# Fitting a minibinder to the helical face of a hemerythrin-like protein

The site on this bacterial hemerythrin-like domain-containing protein poses a problem of mixed chemistry. Its helices present nonpolar side chains right beside acidic ones, so a binder has to bury greasy surface without stranding a charge. All structures and binding outcomes here come from computation, and none has been measured.

Target: MHTEALQMLYDEHQVILQKVHRLRQLLQNEDLSTKQVALKQYITFFRTYGDAFHHQKEEDLLFSFLRLTQPGLLPIVEALEEHHEMFREYLSDIEDAVDESDWEKVRSLFEKYLSNLEDHISAEDDELFVSVEMVLSPVEKERLFFAFQDKDEELGSHLKLQYEQAEIA

Starting binder: RLSDDDWDDLRRRASRAAEGNPSFLEFFENFKRRFLADGDDDESFDEVFDRLLFLAFFFARFHRRFLRR

This is the structural model for those sequences.
């Protein structure tokens, strides 16, 4: 049972997971040396849609608000922020490996990245977001929703849609 | 409508469900503070307990999954 704010984050998770599934098939079934353009497009997708649009809403708005209003959740918020930083580092290392044409390193790092990202999303969808619904007031949830919409507009709602609809490989 | 004895019972039972997560008691006291400040006393003991139980299990699982020490 999701309020509109958390439903937006959940819907973004579904877009991300669709790309995760498609990329896994590419990693398992293709010669990566022939897929450099597609691999870079996936890196761009995760950096823009996954990080700029999605994780920024989480860190700047949801987690910031939880840090202020729910002091017992601080260690959980900090752990999730550390995961986001780890994802950024993975993408940097993956991009370097693509540039070096080290395709076995690309496969290994992307497989680890995707596994950790799915685990992170599962923890948010199944546990954190459900818990947030139970502790925030209706007014607080409504404020988050409008803040999320404002953030998407600032970054470019048209651009967000383009990434959601992009077909890679 | 929740008495002091009700809150003591809730604290004890939910803390047990949180399996010793060190952040849960701070969370619980904040939950109670916000509940009492709301002034809207629509929820029954069972409804409050169900919410706190879910939240306590969340603290227990998150500690095991992500806060290994």
């Amino acid at each position: 049972m999701h309020t509109e704010a958390l439903q937006m984050l959940y819907d973004e998770h579904q877009v991300i997971l669709q790309k995760v599934h498609r990329l896994r098939q590419l990693l398992q079934n293709e010669d990566l040396s022939t897929k450099q353009v597609a691999l870079k497009q996936y890196i761009t997708f995760f950096r823009t849609y996954g990080d700029a649009f999605h994780h920024q809403k989480e860190e700047d708005l949801l987690f910031s608000f939880l840090r202020l209003t729910q002091p017992g959740l601080l260690p959980i918020v900090e752990a999730l922020e550390e995961h986001h930083e780890m994802f950024r580092e993975y993408l940097s290392d993956i991009e370097d490996a693509v540039d070096e044409s080290d395709w076995e390193k690309v496969r290994s790092l992307f497989e680890k990245y995707l596994s950790n990202l799915e685990d992170h999303i599962s923890a948010e969808d199944d546990e954190l977001f459900v818990s947030v619904e139970m502790v925030l007031s209706p007014v607080e949830k409504e404020r988050l929703f409008f803040a999320f919409q404002d953030k998407d507009e600032e970054l470019g709602s048209h651009l967000k849609l383009q990434y959601e609809q992009a077909e890679i490989a | 409508r929740l008495s002091d004895d009700d809150w003591d019972d809730l604290r004890r039972r939910a803390s047990r469900a949180a399996e010793g997560n060190p952040s849960f008691l701070e969370f619980f006291e904040n939950f109670k503070r916000r509940f009492l400040a709301d002034g809207d006393d629509d929820e029954s003991f069972d409804e409050v307990f169900d919410r706190l139980l879910f939240l306590a299990f969340f603290f227990a699982r998150f500690h095991r999954r992500f806060l290994r020490r």

The 69-residue binder meets the target with its second and third helices. Every residue I name from T69 upward belongs to the target, and all lower numbers belong to the binder. Each variant is made from the current lead and compared with it, beginning with the starting design.

## Variant 1

Given S23→K/F27→N/L55→P, the binder will likely bind much worse. No reliable pose emerges. In the starting design, S23 grazes G72 and P75, F27 rests on V135, and L55 lies across S131, M134 and V135. Proline probably disrupts helix 3, while asparagine removes nonpolar surface from helix 2.

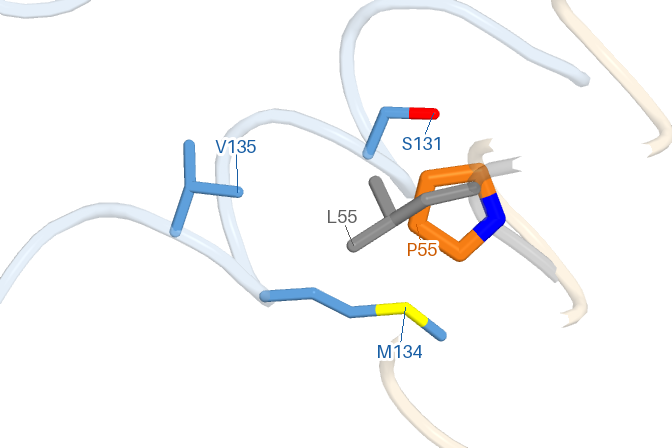
L55→P near S131, M134 and V135, overlaid on the earlier pose, with the old side chain gray, the new one orange and target residues blue. Only one of the repeated predictions is pictured each time, with dashes for its possible hydrogen bonds; the text goes by what most predictions agree on, which may be fewer bonds.

## Variant 2

The affinity of E26→I/F57→N/R61→S is estimated to be far higher, and this becomes the current lead. E26 touches only P71, whereas isoleucine covers G72 too, plausibly a better match for that uncharged spot. S61 replaces a salt bridge to E127 with a hydrogen bond, and position 57 stays off the target. Elsewhere, S23 gains P75, F27 gains L73 and F66 gains D119. No single mutation can take the credit.

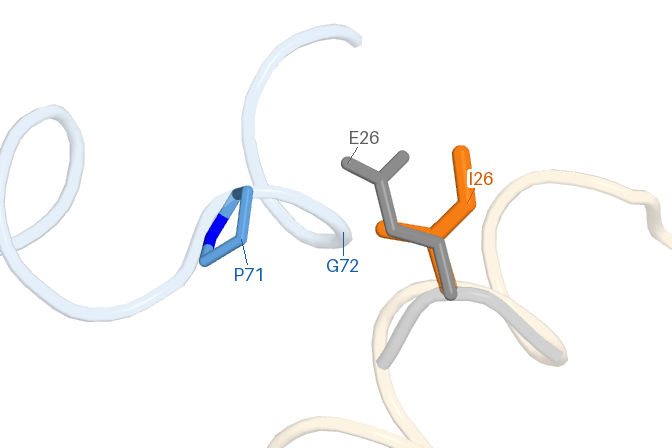
E26→I beside the target's P71 and G72.

## Variant 3

For R51→K/S61→K/R65→Q, the predicted change in binding is a large decrease. R65 in the lead hydrogen-bonds to S122 and the D119 backbone, touches A123 and pairs with E127. Glutamine keeps none of this, which I suspect outweighs the new K61 salt bridge to E127. K51 touches M134 but gives up arginine's hydrogen bond to its backbone.

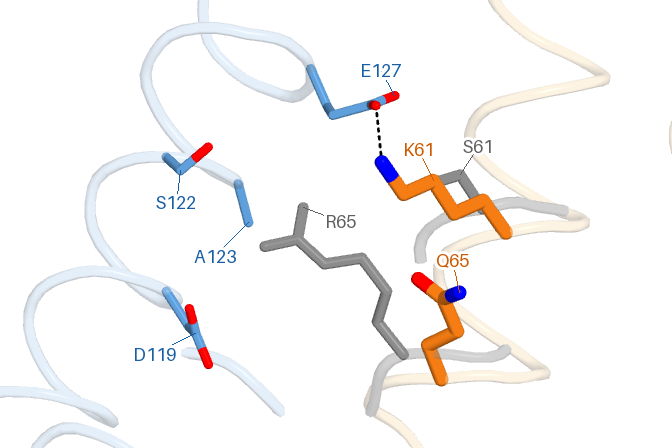
R65→Q and S61→K with the target's D119, S122, A123 and E127.

## Variant 4

With F54→I/F58→K/F66→N, binding will likely be much weaker. F54 normally covers V130 and M134, F58 sits among I76, E127, L128 and S131, and F66 meets H83, D119 and A123. I54 and N66 disengage, K58 turns to D126 and E127, and the pose shifts, breaking the R34 salt bridge to E140. The new polar contact seems poor compensation for the lost aromatic packing.

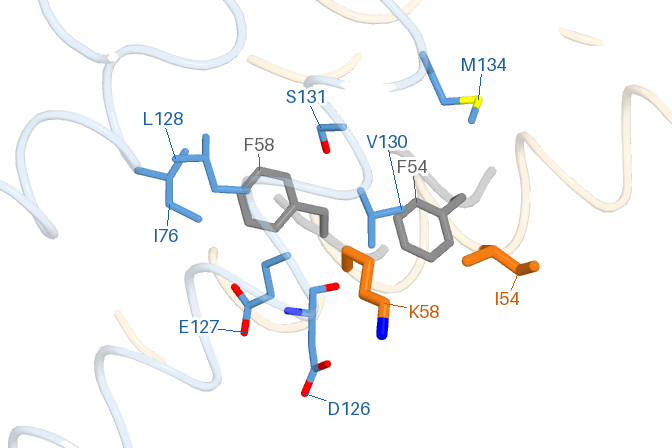
F58→K and F54→I near the target's I76, E127, L128, V130 and M134.

## Variant 5

Estimated affinity for F31→I/S61→D/L67→M falls far below the current lead's. I31 engages M134 and V135, where phenylalanine only brushes V135, but D61 loses the E127 hydrogen bond and M67 loses a marginal contact with P75 and A79. The binder shifts, and the N30–T69 and R34–E140 links break. Repulsion between D61 and E127 is a plausible contributor.

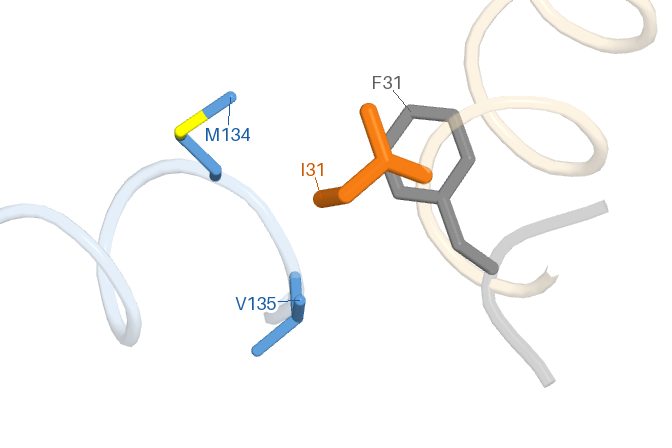
F31→I beside the target's M134 and V135.

## Variant 6

The prediction for N57→Y/F59→E/F62→I is a steep drop in binding. The binder finds no convincing placement. In the lead, F59 covers G72, L73 and I76, F62 covers I76, A79 and L80, and N57 is free of the target. Burying a carboxylate there should be costly, and isoleucine may underfill the neighboring space.

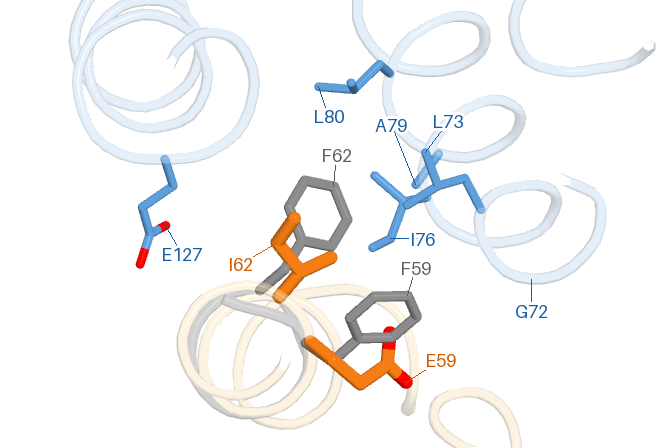
F62→I and F59→E, overlaid on the earlier pose, near the target's G72, L73, I76, A79 and L80.

## Variant 7

A binder carrying F62→V/R65→W/L67→M will likely bind far less well. It docks differently: W65 leaves the acidic D119 and E127 region for Q70, G72, L73 and the stretch around V135. V62 keeps I76 but trades A79 and L80 for E127 and L128, and M67 is unengaged. I read this as a lost register, which tryptophan's new contacts do not repay.

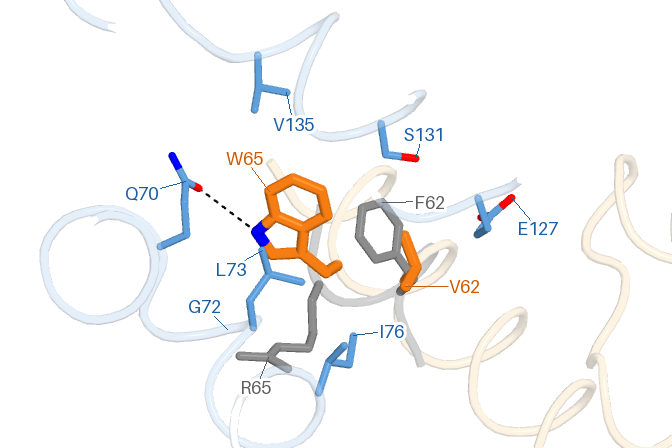
R65→W and F62→V, with the old binder overlaid on the new pose, near the target's Q70, L73, I76, E127 and V135.

## Variant 8

The F27→L/R34→E/L55→F variant has a much lower estimated affinity. Its pose is unresolved. R34 normally binds E140 and the V135 backbone, so glutamate would replace attraction with repulsion. Leucine may also cover L73 and V135 less well than F27, and a ring at 55 may crowd S131 and M134.

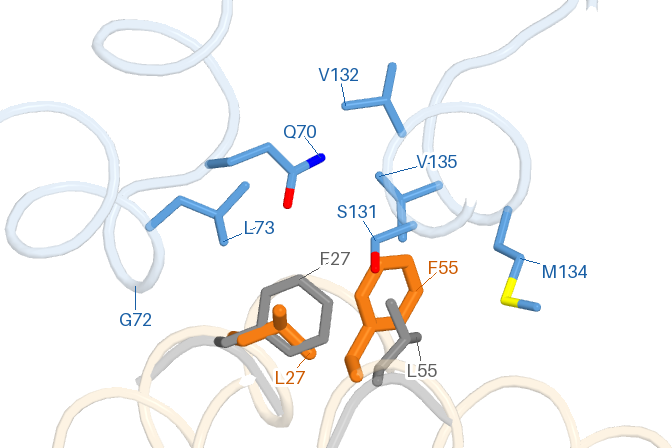
L55→F and F27→L, overlaid on the earlier pose, near the target's L73, S131, M134 and V135.

## Variant 9

For R51→Q/F54→L/L55→M, computed binding decreases sharply. Yet L54 still reaches V130 and M134, and M55 keeps S131 and M134, losing V135. Q51 touches M134 without the backbone hydrogen bond, and the F27–L73, N30–Q70 and F66–D119 contacts lapse. These modest changes do not really explain so large a drop.

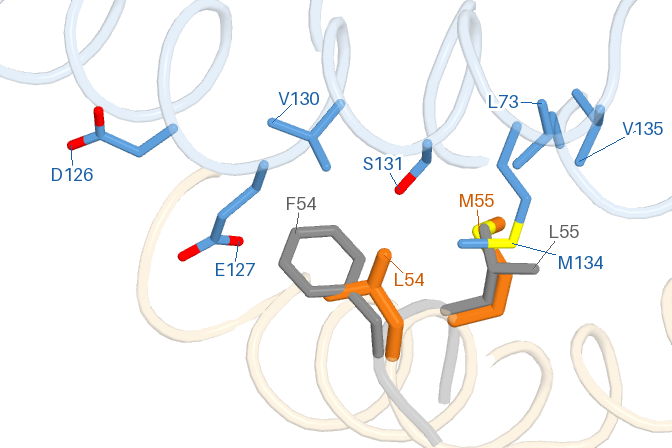
L55→M and F54→L with the target's V130, S131, M134 and V135.

## Variant 10

Given F27→L/L55→Q/F66→A, the binder will likely hold the target much more weakly. No dependable complex forms. Glutamine puts a polar amide where L55 meets M134 and V135, while the other mutations remove rings from L73 and H83. Packing is probably eroded at both ends of the site.

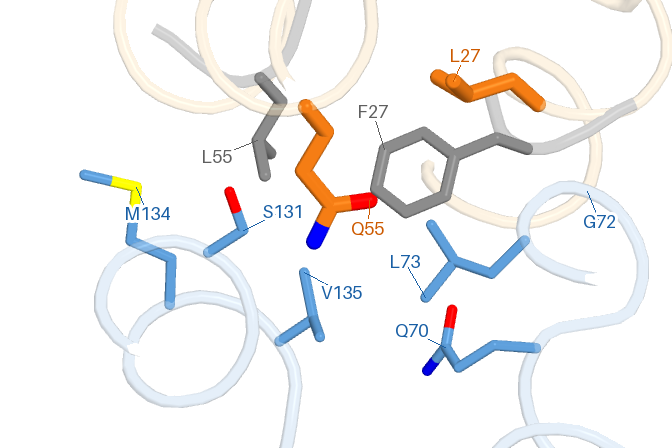
L55→Q and F27→L, overlaid on the earlier pose, near the target's L73, S131, M134 and V135.

## Variant 11

The affinity of R51→K/F54→Y/S61→R is estimated to be close to that of the current lead, which stays in place. Y54 preserves the V130 and M134 packing and adds a hydrogen bond to the D126 backbone, while K51 loses the one to M134. R61 takes over the E127 salt bridge from R65. The exchanges appear to balance.

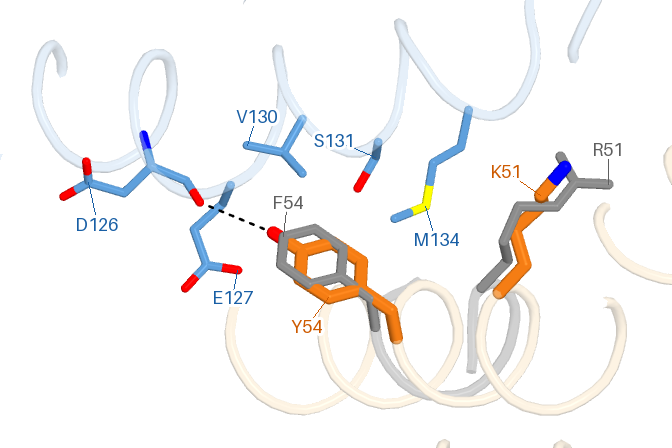
F54→Y and R51→K with the target's D126, V130 and M134.

## Variant 12

The modelled effect of F27→N/F58→Y/S61→K is a large loss of binding. The binder cannot be placed with confidence. Asparagine withdraws the ring from L73 and V135, and lysine replaces the serine that bonds to E127. Since F58 lies against I76 and L128, an added hydroxyl may lack a partner there, though this variant cannot isolate that.

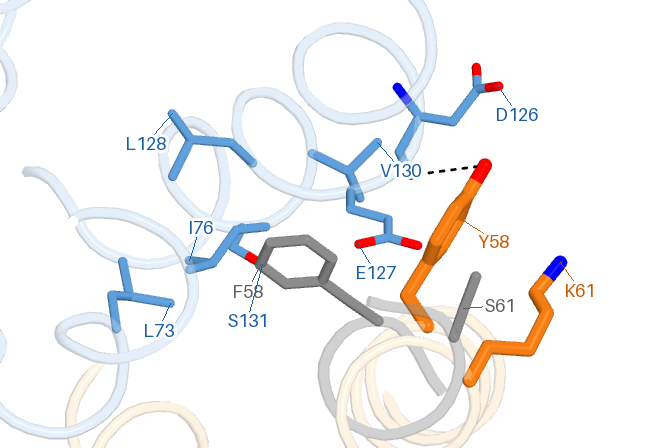
F58→Y and S61→K near the target's I76, E127, L128 and S131.

## Variant 13

With F54→L/F58→R/R65→L, the binder will likely bind much worse. Its placement is uncertain. Arginine brings charge to the I76 and L128 surface, leucine at 65 cannot hydrogen-bond to D119 or S122, and position 54 loses its ring over V130 and M134. The chemistry looks reversed on both the nonpolar and polar patches.

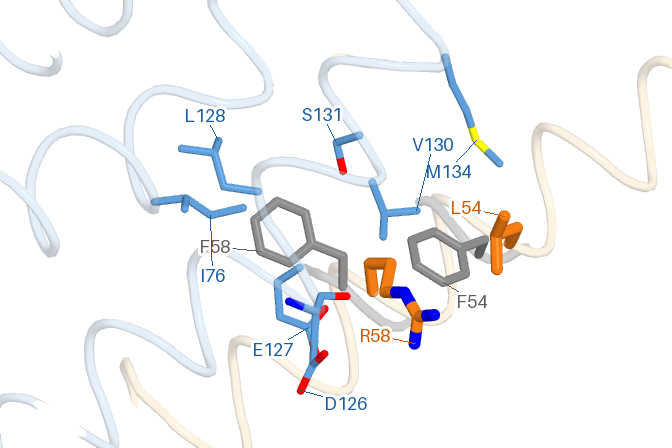
F58→R and F54→L near the target's I76, E127, L128, V130 and M134.

## Variant 14

Estimated affinity for L55→A/F59→R/F66→M is far beneath the current lead's. No trustworthy pose results. Alanine probably leaves a gap at M134 and V135, arginine faces the uncharged G72, L73 and I76, and methionine replaces the flat ring against H83.

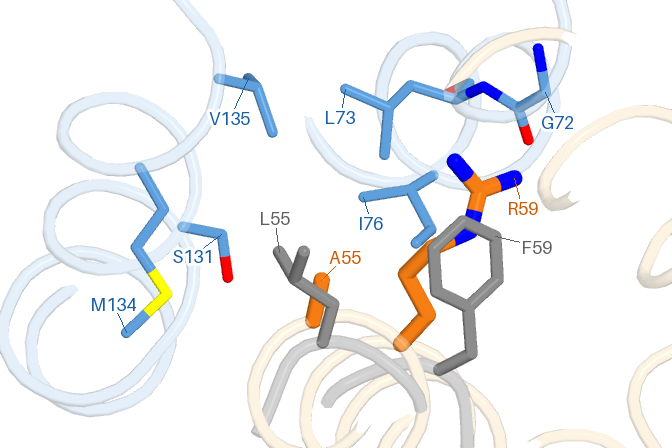
F59→R and L55→A, overlaid on the earlier pose, near the target's G72, L73, I76, M134 and V135.

## Variant 15

For D9→R/R51→K/L55→I, the predicted change in binding is an increase, and this becomes the current lead. I55 keeps S131 and M134 but releases V135, K51 touches M134 without the backbone hydrogen bond, and position 9 on helix 1 remains off the interface. F54 gains E127, while the F27–L73 and R65–A123 contacts disappear. The contacts do not explain the gain, though added positive charge might suit this acidic site.

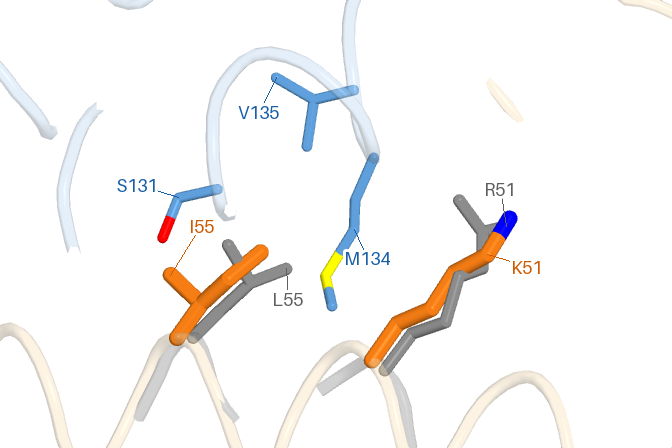
L55→I and R51→K with the target's S131, M134 and V135.

## Variant 16

Given F31→M/I55→Q/F59→E, binding will likely weaken greatly. There is no well-defined pose. F31 normally touches V135, I55 meets S131 and M134, and F59 covers G72, L73 and I76. Q55 and E59 have each appeared in another strongly disfavored variant, consistent with a need for nonpolar side chains at both positions.

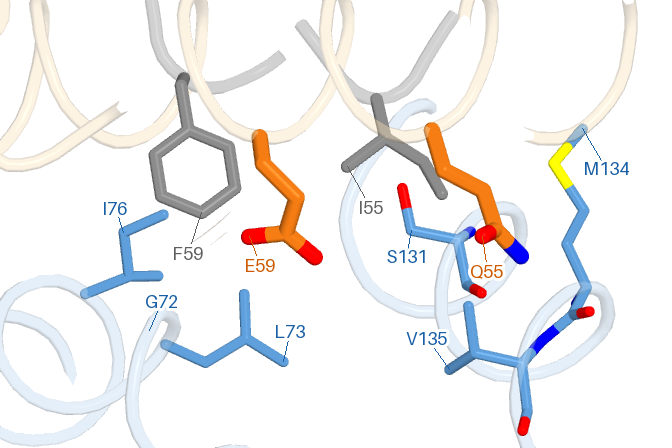
F59→E and I55→Q, overlaid on the earlier pose, near the target's G72, L73, I76, S131 and M134.

## Variant 17

The I26→V/A56→G/S61→R variant is estimated to bind about as well as the current lead, which is retained. Valine still covers P71 and G72, position 56 stays clear of the target, and R61 replaces serine's hydrogen bond to E127 with a salt bridge. Both contacting positions seem to tolerate these alternatives.

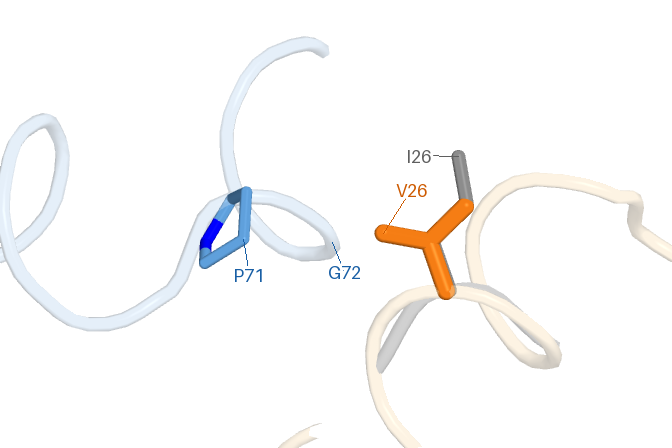
I26→V beside the target's P71 and G72.

## What the target wants

The best design is variant 15, carrying D9→R/E26→I/R51→K/L55→I/F57→N/R61→S relative to the start. Its predicted binding is far stronger, and its interface is modelled with confidence.

Final binder: RLSDDDWDRLRRRASRAAEGNPSFLIFFENFKRRFLADGDDDESFDEVFDKLLFIANFFASFHRRFLRR

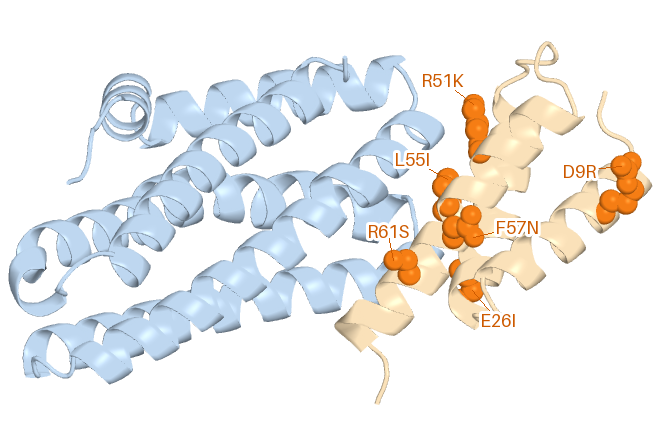
The final complex, with the target pale blue, the binder pale orange and side chains that differ from the start as orange spheres.

Because the mutations came in groups, the preferences at individual positions are inferences. The predictions favor an aromatic face on the binder's helix 3: F58, F59 and F62 around the target's I76, F66 against H83, and phenylalanine or tyrosine at 54 over V130 and M134. Position 55 suits isoleucine or leucine. On helix 2, they favor isoleucine or valine at 26 against P71 and G72, with F27 and F31 kept against V135.

Around that core, the predictions favor polar partners: N30 for T69 and Q70, R34 for E140, R65 for D119, S122 and E127, and serine or arginine at 61 for E127. Lysine or arginine serves at 51, beside M134. They argue against charged side chains at 58 and 59, small, polar or helix-breaking residues at 55, shrinking the core rings, removing R65, and placing acids opposite E127 or E140.